The starting design is a 74-residue helical minibinder set against a 2'-5' RNA ligase from Bacillaceae.

Target sequence: MINRSICVFPQFDNIEKINEVRKKYDSLHDLILPHISLVFPFTSSIVKEDLMKHIKEAVTDVSPFELTLKGITGNNNQYLFLNVKKGNDELIELHDRLYTGILKDFLNRNVSYVPHMTVGRINKKEQFEKVIDETKDFNYIFNTRISELTVEIIEEDEGSKIEFKIELM

Starting design: VEFFEDDDESQREFFKYLRRFVILENNGNRGDEEEFEKLKEELAEFAEEQGYDPEEVFDYVLDPDTLAAYYQQF

Folding the sequences together gives this model.
Amino acid sequence: MINRSICVFPQFDNIEKINEVRKKYDSLHDLILPHISLVFPFTSSIVKEDLMKHIKEAVTDVSPFELTLKGITGNNNQYLFLNVKKGNDELIELHDRLYTGILKDFLNRNVSYVPHMTVGRINKKEQFEKVIDETKDFNYIFNTRISELTVEIIEEDEGSKIEFKIELM
Amino acid sequence: VEFFEDDDESQREFFKYLRRFVILENNGNRGDEEEFEKLKEELAEFAEEQGYDPEEVFDYVLDPDTLAAYYQQF
Repeated sequence: MINRSICVFPQFDNIEKINEVRKKYDSLHDLILPHISLVFPFTSSIVKEDLMKHIKEAVTDVSPFELTLKGITGNNNQYLFLNVKKGNDELIELHDRLYTGILKDFLNRNVSYVPHMTVGRINKKEQFEKVIDETKDFNYIFNTRISELTVEIIEEDEGSKIEFKIELM
Repeated sequence: VEFFEDDDESQREFFKYLRRFVILENNGNRGDEEEFEKLKEELAEFAEEQGYDPEEVFDYVLDPDTLAAYYQQF
């Protein structure tokens, strides 16, 4: 049984601005790079070759696309999300295509998918209110082109490693 | 969050339990009730070691809003 997820790892010319926030507010900043989840963590015995085939078929005819991130908002008084602007519909399409076939039954139907990048995990309520105030004027714009998906294996220590990548078109 | 707020190491360990509950939920049609009960026993022991009432920790962890927020933060 293997724990996996499927993400994009956007690369931005100004990514240091994201990492400055993550160093301050995200306890997991040193375990995984800035990313946007497409398929959330799941456990299976699916072999690499079958997963690669599924992903390639699922993303057939999906072209590379532009991605814009802007604005930090709170979620559940615990988490900070850097929000997706341009590319939101494309990320949702990828998510929906991936959750078919051999991955269909791993979709959590109790949670809406909203594309985002987590940049903070805050454990104290009074600290969260302060952090929201400190980040309300975080107005940097992050632009890139998404051209590949990454499958990660999630290890027991919550570390992750790249298993393989699939290129779009 | 009222549990494990003052100790970063305890909070990281608690998030590992949350991750395991979320993964079991995501495996829903393929879930194992025996694995779920084992996870509850492990969390109960962890909660008692940290000075919390296991029932209160379970009420928090199994709250759909708790699981949904933790799911989304990945």

Helix 1 of the binder runs across the target, with Q11 at target N123 and I23 against target P41, F42 and T43. Helix 4 and the terminal F74 lie among target F40, Y79 and V111, hydrogen bonding through their backbone to target S37, H116, T118 and R121. All structures and outcomes here are computed, and none has been tested by experiment.

Each step edits the binder and is compared with the parent sequence, the best design so far.

## Step 1: R12H and F15L

In helix 1, R12 grazes target S27, L28, L31 and E158, while F15 grazes target Y79 and E158. The prediction is essentially unchanged, so the parent sequence stays. H12 brushes target D157 and E158, and L15 has no lasting partner. Such glancing contacts probably contribute little.

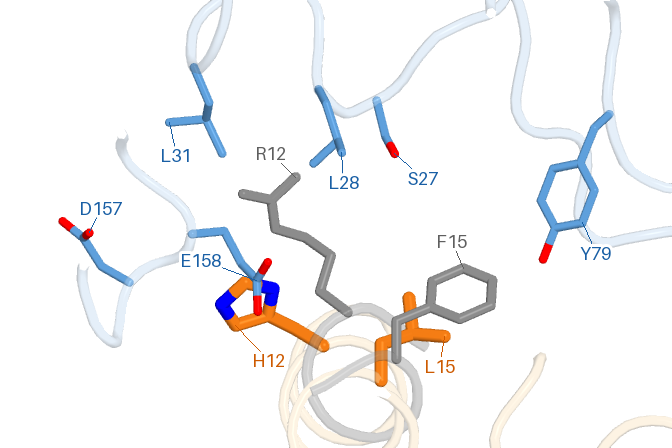
R12H and F15L near target S27, L28, Y79 and E158, with old side chains gray, new ones orange and target residues blue. Throughout, dashed lines are the polar contacts of just the one model drawn; the discussion ignores those that don't recur across predictions.

## Step 2: R12N and I23W

R12 is only loosely engaged, but I23, further along helix 1, rests against target P41, F42 and T43. The pair ranks worse and is dropped. No reliable placement emerges, so the contacts offer no explanation, although tryptophan may be too bulky here.

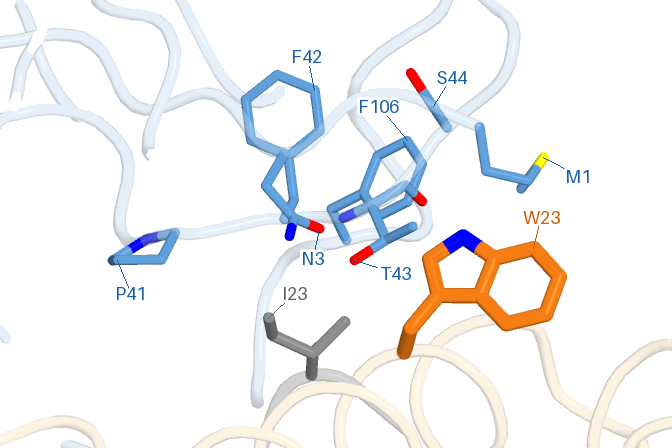
I23W beside target P41, F42, T43 and F106.

## Step 3: F15V and F74N

Alongside marginal F15, this step changes F74, which lies against target F40 and P41 and bonds through its backbone to target S37. The variant ranks level and is not kept. V15 skims target E158, while N74 preserves the terminal contacts, suggesting that they need no aromatic ring.

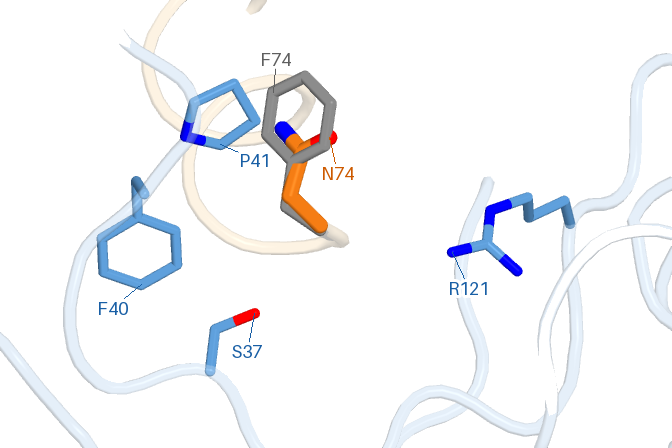
F74N with target S37, F40, P41 and R121.

## Step 4: F15R and N27T

F15 has only fleeting contacts, and N27, in the loop after helix 1, leans on target F106. Predicted binding holds steady, leaving the parent sequence in place. T27 disengages, and R15 lies against the like-charged target R121. Gains elsewhere, including a hydrogen bond from binder Y60 to target Q78, may compensate.

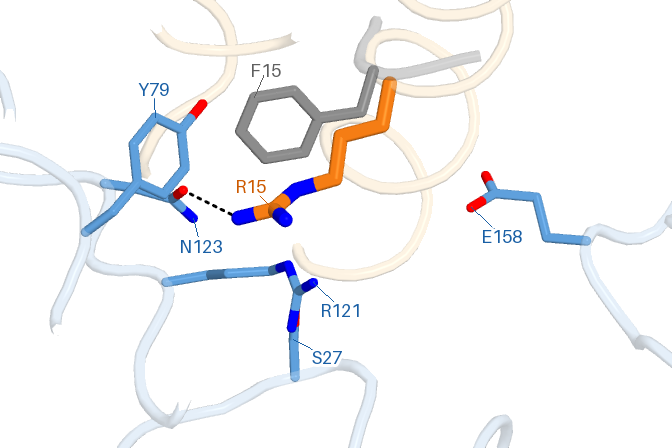
F15R near target Y79, R121 and N123.

## Step 5: Q73M and F74R

Q73 in helix 4 touches target Y79 and hydrogen bonds to target T118 and R121, while F74 covers target F40 and P41. This variant comes out behind in the prediction and is discarded. Its placement is uncertain. Methionine lacks glutamine's amide, and arginine brings positive charge near target R121, so either could be responsible.

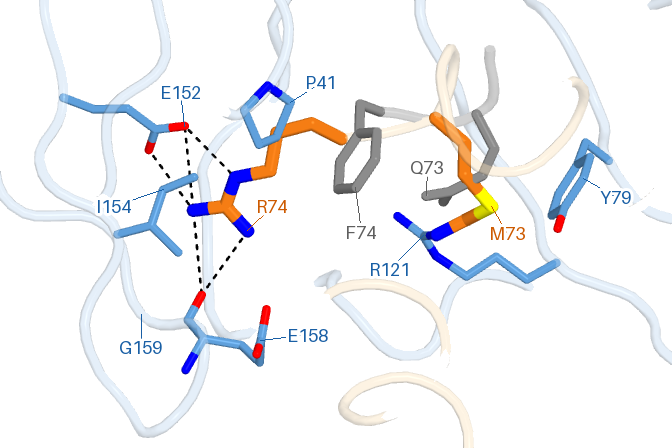
Q73M and F74R near target P41, Y79 and R121.

## Step 6: V1A and Q72N

V1 has no regular partner. Q72 in helix 4 meets target V111 and bonds through its backbone to target H116. The ranking hardly moves, and neither edit is kept. A1 remains free, while the shorter N72 loses V111 but retains the backbone bond, which may be the more important contact.

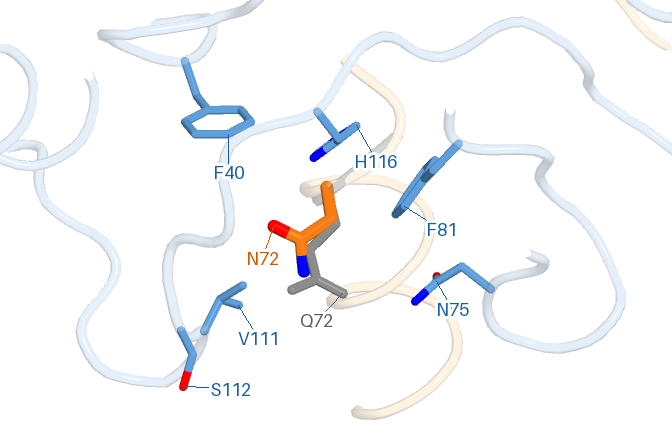
Q72N with target N75, V111 and H116.

## Step 7: I23D and Y70K

I23 occupies the target patch from P41 to T43, whereas Y70 in helix 4 just reaches target Y79. The result ties with the parent sequence, which stays. D23 leaves the patch, and K70 forms a salt bridge with target E158. The new charge pair may offset the lost packing, or that packing may matter little.

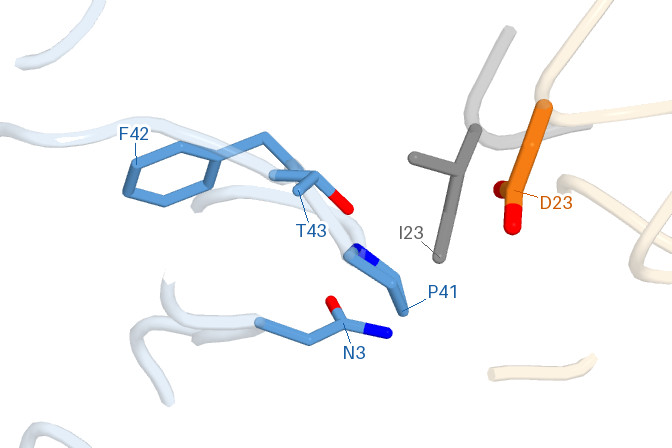
I23D beside target P41, F42 and T43.

## Step 8: F15K and I23V

These edits replace lightly engaged F15 and shorten I23 at the same patch. Predicted binding is weaker, and both are dropped. No dependable pose is available to explain why. Since arginine at 15 and aspartate at 23 were tolerated in other pairings, neither added charge nor lost packing is a sufficient explanation.

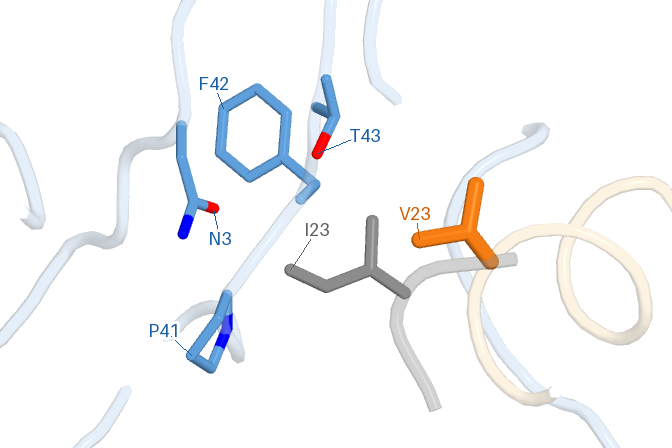
I23V with target N3, P41, F42 and T43.

## Step 9: R19K and F74Y

R19 in helix 1 lies against target E158, and F74 against target F40 and P41. The prediction shows no real difference, so the parent sequence stands. K19 makes a salt bridge with E158, while Y74 keeps its packing and adds a backbone bond to target H35. Extra polar contacts need not help, perhaps because they displace water.

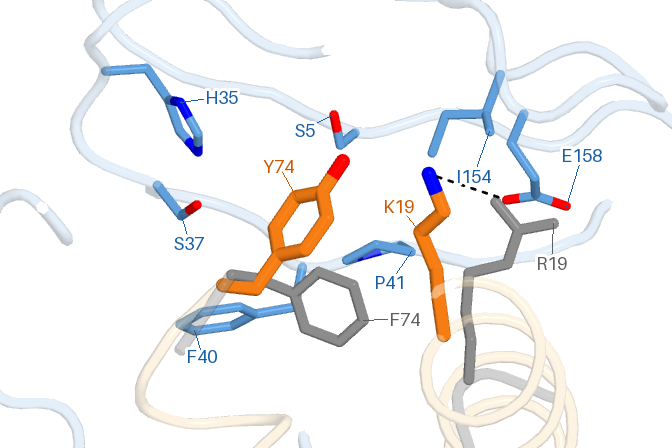
R19K and F74Y near target H35, F40, P41 and E158.

## Step 10: G28P and Y71Q

G28, in the loop after helix 1, makes no persistent contact. Y71 in helix 4 sits against target F40, N108 and V111. The variant comes out far ahead in the prediction and becomes the parent sequence. P28 now meets target D105 and F106, while Q71 keeps F40 and V111 but releases N108. Proline may stiffen the loop while adding surface, and glutamine may fit more easily than a ring. This step cannot separate the effects.

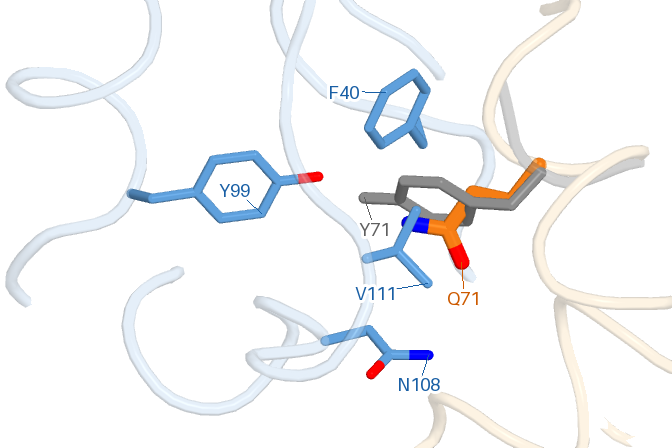
Y71Q with target F40, N108 and V111.

## Step 11: K16R and Q71Y

K16 in helix 1 brushes target E156 and D157, and Q71, here returned to tyrosine, touches target F40 and V111. The design ranks worse and is set aside. R16 forms a salt bridge with target E158 and Y71 regains target N108, but binder Q11 and R12 lose contacts with target S27. Since P28 remains, this hints that Q71 is useful, although K16R could also explain the decline.

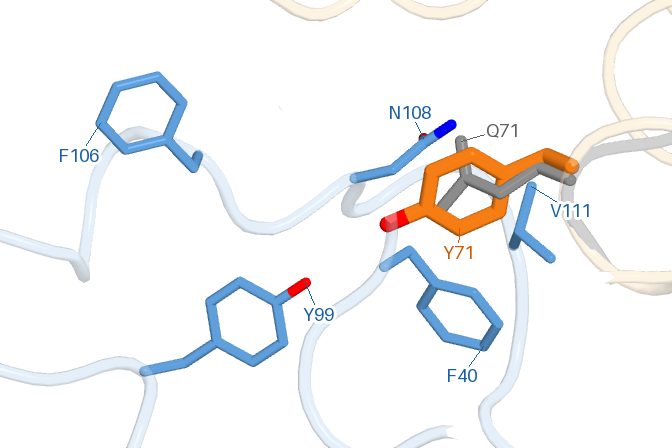
Q71Y beside target F40, N108 and V111.

## Step 12: Y70F and F74L

Y70 skims target L28 and Y79. F74 rests on target F40 and P41, with backbone bonds to target S37 and H116. Predicted binding is much stronger, and both edits enter the parent sequence. F70 still only grazes Y79. L74 keeps the packing, and its backbone now bonds to target H35 and S37, while binder F15 gains target I32. A smaller nonpolar terminus may seat better, but removing the hydroxyl at 70 could also contribute.

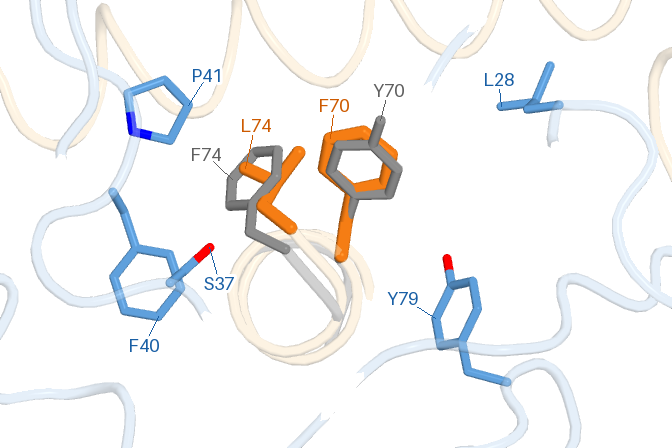
Y70F and F74L with target L28, F40, P41 and Y79.

## Step 13: K16Q and Q73S

K16 now hydrogen bonds to the backbone of target E156. Q73 lies against target Y79 and F81 and bonds to target T118 and R121. The pair falls behind in the prediction and is not retained. Q16 shifts to target E158. S73 keeps the hydrogen bonds but loses F81, suggesting that side-chain reach matters.

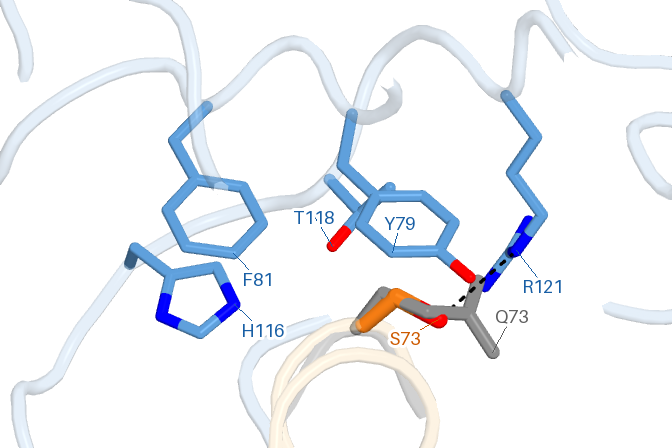
Q73S among target Y79, F81, T118 and R121.

## Step 14: Q11Y and E48A

Q11 in helix 1 hydrogen bonds to target S27 and N123, while E48 in helix 2 has no target partner. The ranking is about even, and the parent sequence continues. A48 stays out of contact. Y11 lies against target L28 and N123, apparently trading hydrogen bonds for comparable packing.

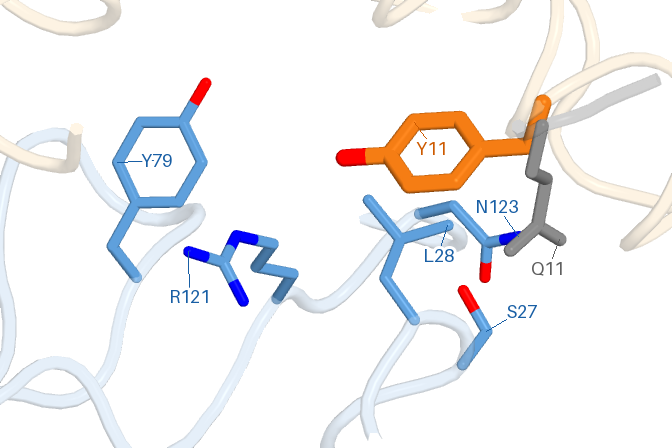
Q11Y near target S27, L28 and N123.

## Step 15: Q11N and F15I

Q11 spans target S27 and N123, and F15 now rests against target L28 and I32. Weaker predicted binding leaves these edits behind. N11 retains only N123 and I15 only L28. Both replacements are shorter and may no longer bridge their partners.

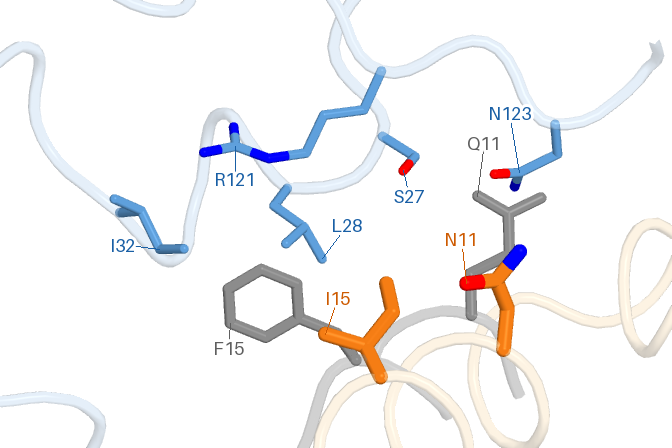
Q11N and F15I with target S27, L28, I32 and N123.

## Step 16: R19A and Y60F

R19 now touches target P41, and Y60 in helix 3 hydrogen bonds to target Q78. The variant ranks far worse and is discarded. Neither replacement maintains contact. Alanine lacks arginine's reach and phenylalanine lacks the bonding hydroxyl, so either loss could account for the drop.

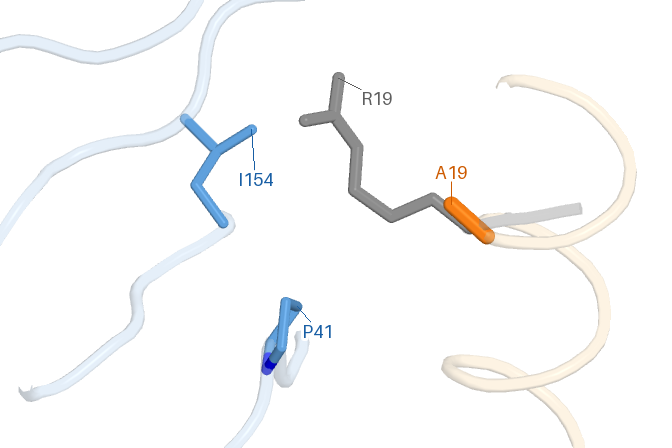
R19A near target P41 and I154.

## Step 17: Y60R and Q73G

Y60 supplies the bond to target Q78, while Q73 engages target Y79, F81, T118 and R121. This design comes out far behind in the prediction and is not adopted. R60 merely brushes Q78, and G73 keeps only backbone bonds. Glycine removes the packing and may loosen the helix, though the lost Y60 bond could matter too.

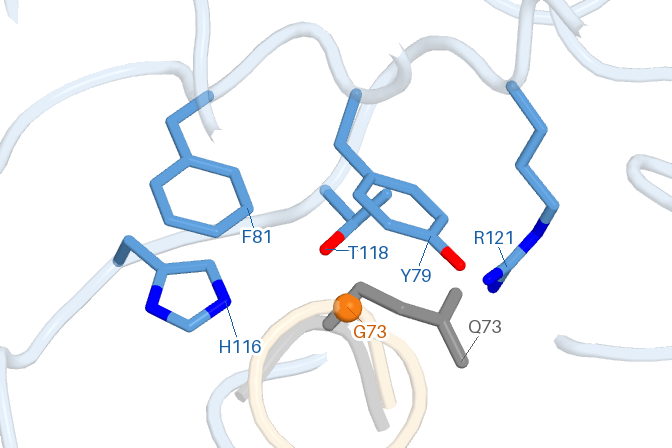
Q73G with target Y79, F81, T118 and R121.

## Step 18: F15R and Q73S

F15 covers target L28 and I32, and Q73 reaches both target Y79 and F81. Predicted binding weakens, so the parent sequence is retained. R15 keeps L28 and bonds to target S27 but loses I32, while S73 again loses F81. Reduced nonpolar contact at either site is a plausible cause.

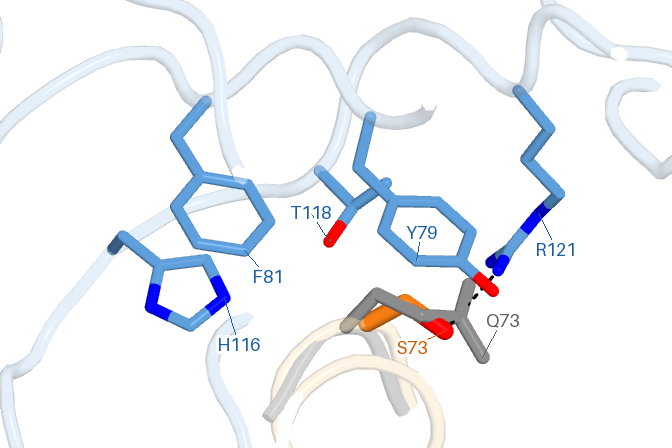
Q73S beside target Y79, F81, H116 and R121.

## The resulting design

The best design comes from step 12 and carries G28P, Y70F, Y71Q and F74L. It ranks far better than the start, with a confidently predicted interface.

Final sequence: VEFFEDDDESQREFFKYLRRFVILENNPNRGDEEEFEKLKEELAEFAEEQGYDPEEVFDYVLDPDTLAAFQQQL

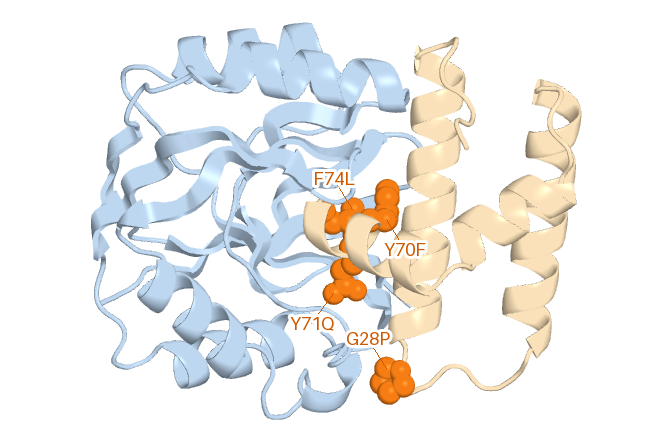
The final complex, with the target pale blue, the binder pale orange and side chains that differ from the start as orange spheres.

Because the edits came in pairs, individual preferences remain inferences. The predictions favor a binder whose C-terminal backbone bonds to target H35, S37, H116 and T118. There they favor phenylalanine at 70 paired with leucine at 74, the leucine against target F40 and P41, and glutamine at 71 beside target F40 and V111. Binder position 73 appears to need a long polar side chain reaching target Y79, F81 and R121, since every variant replacing its glutamine ranks worse.

Elsewhere on the binder, they favor proline at 28 against target F106, phenylalanine at 15 across target L28 and I32, glutamine or tyrosine at 11 near target N123, a long basic residue at 19, and tyrosine at 60 bonded to target Q78. Isoleucine at 23 is the cautious choice, though aspartate is tolerated alongside Y70K. The predictions discourage shortening positions 11, 15, 19 and 73 in the final design or removing the hydroxyl at 60, and they show no net gain from variants that add salt bridges to target E158.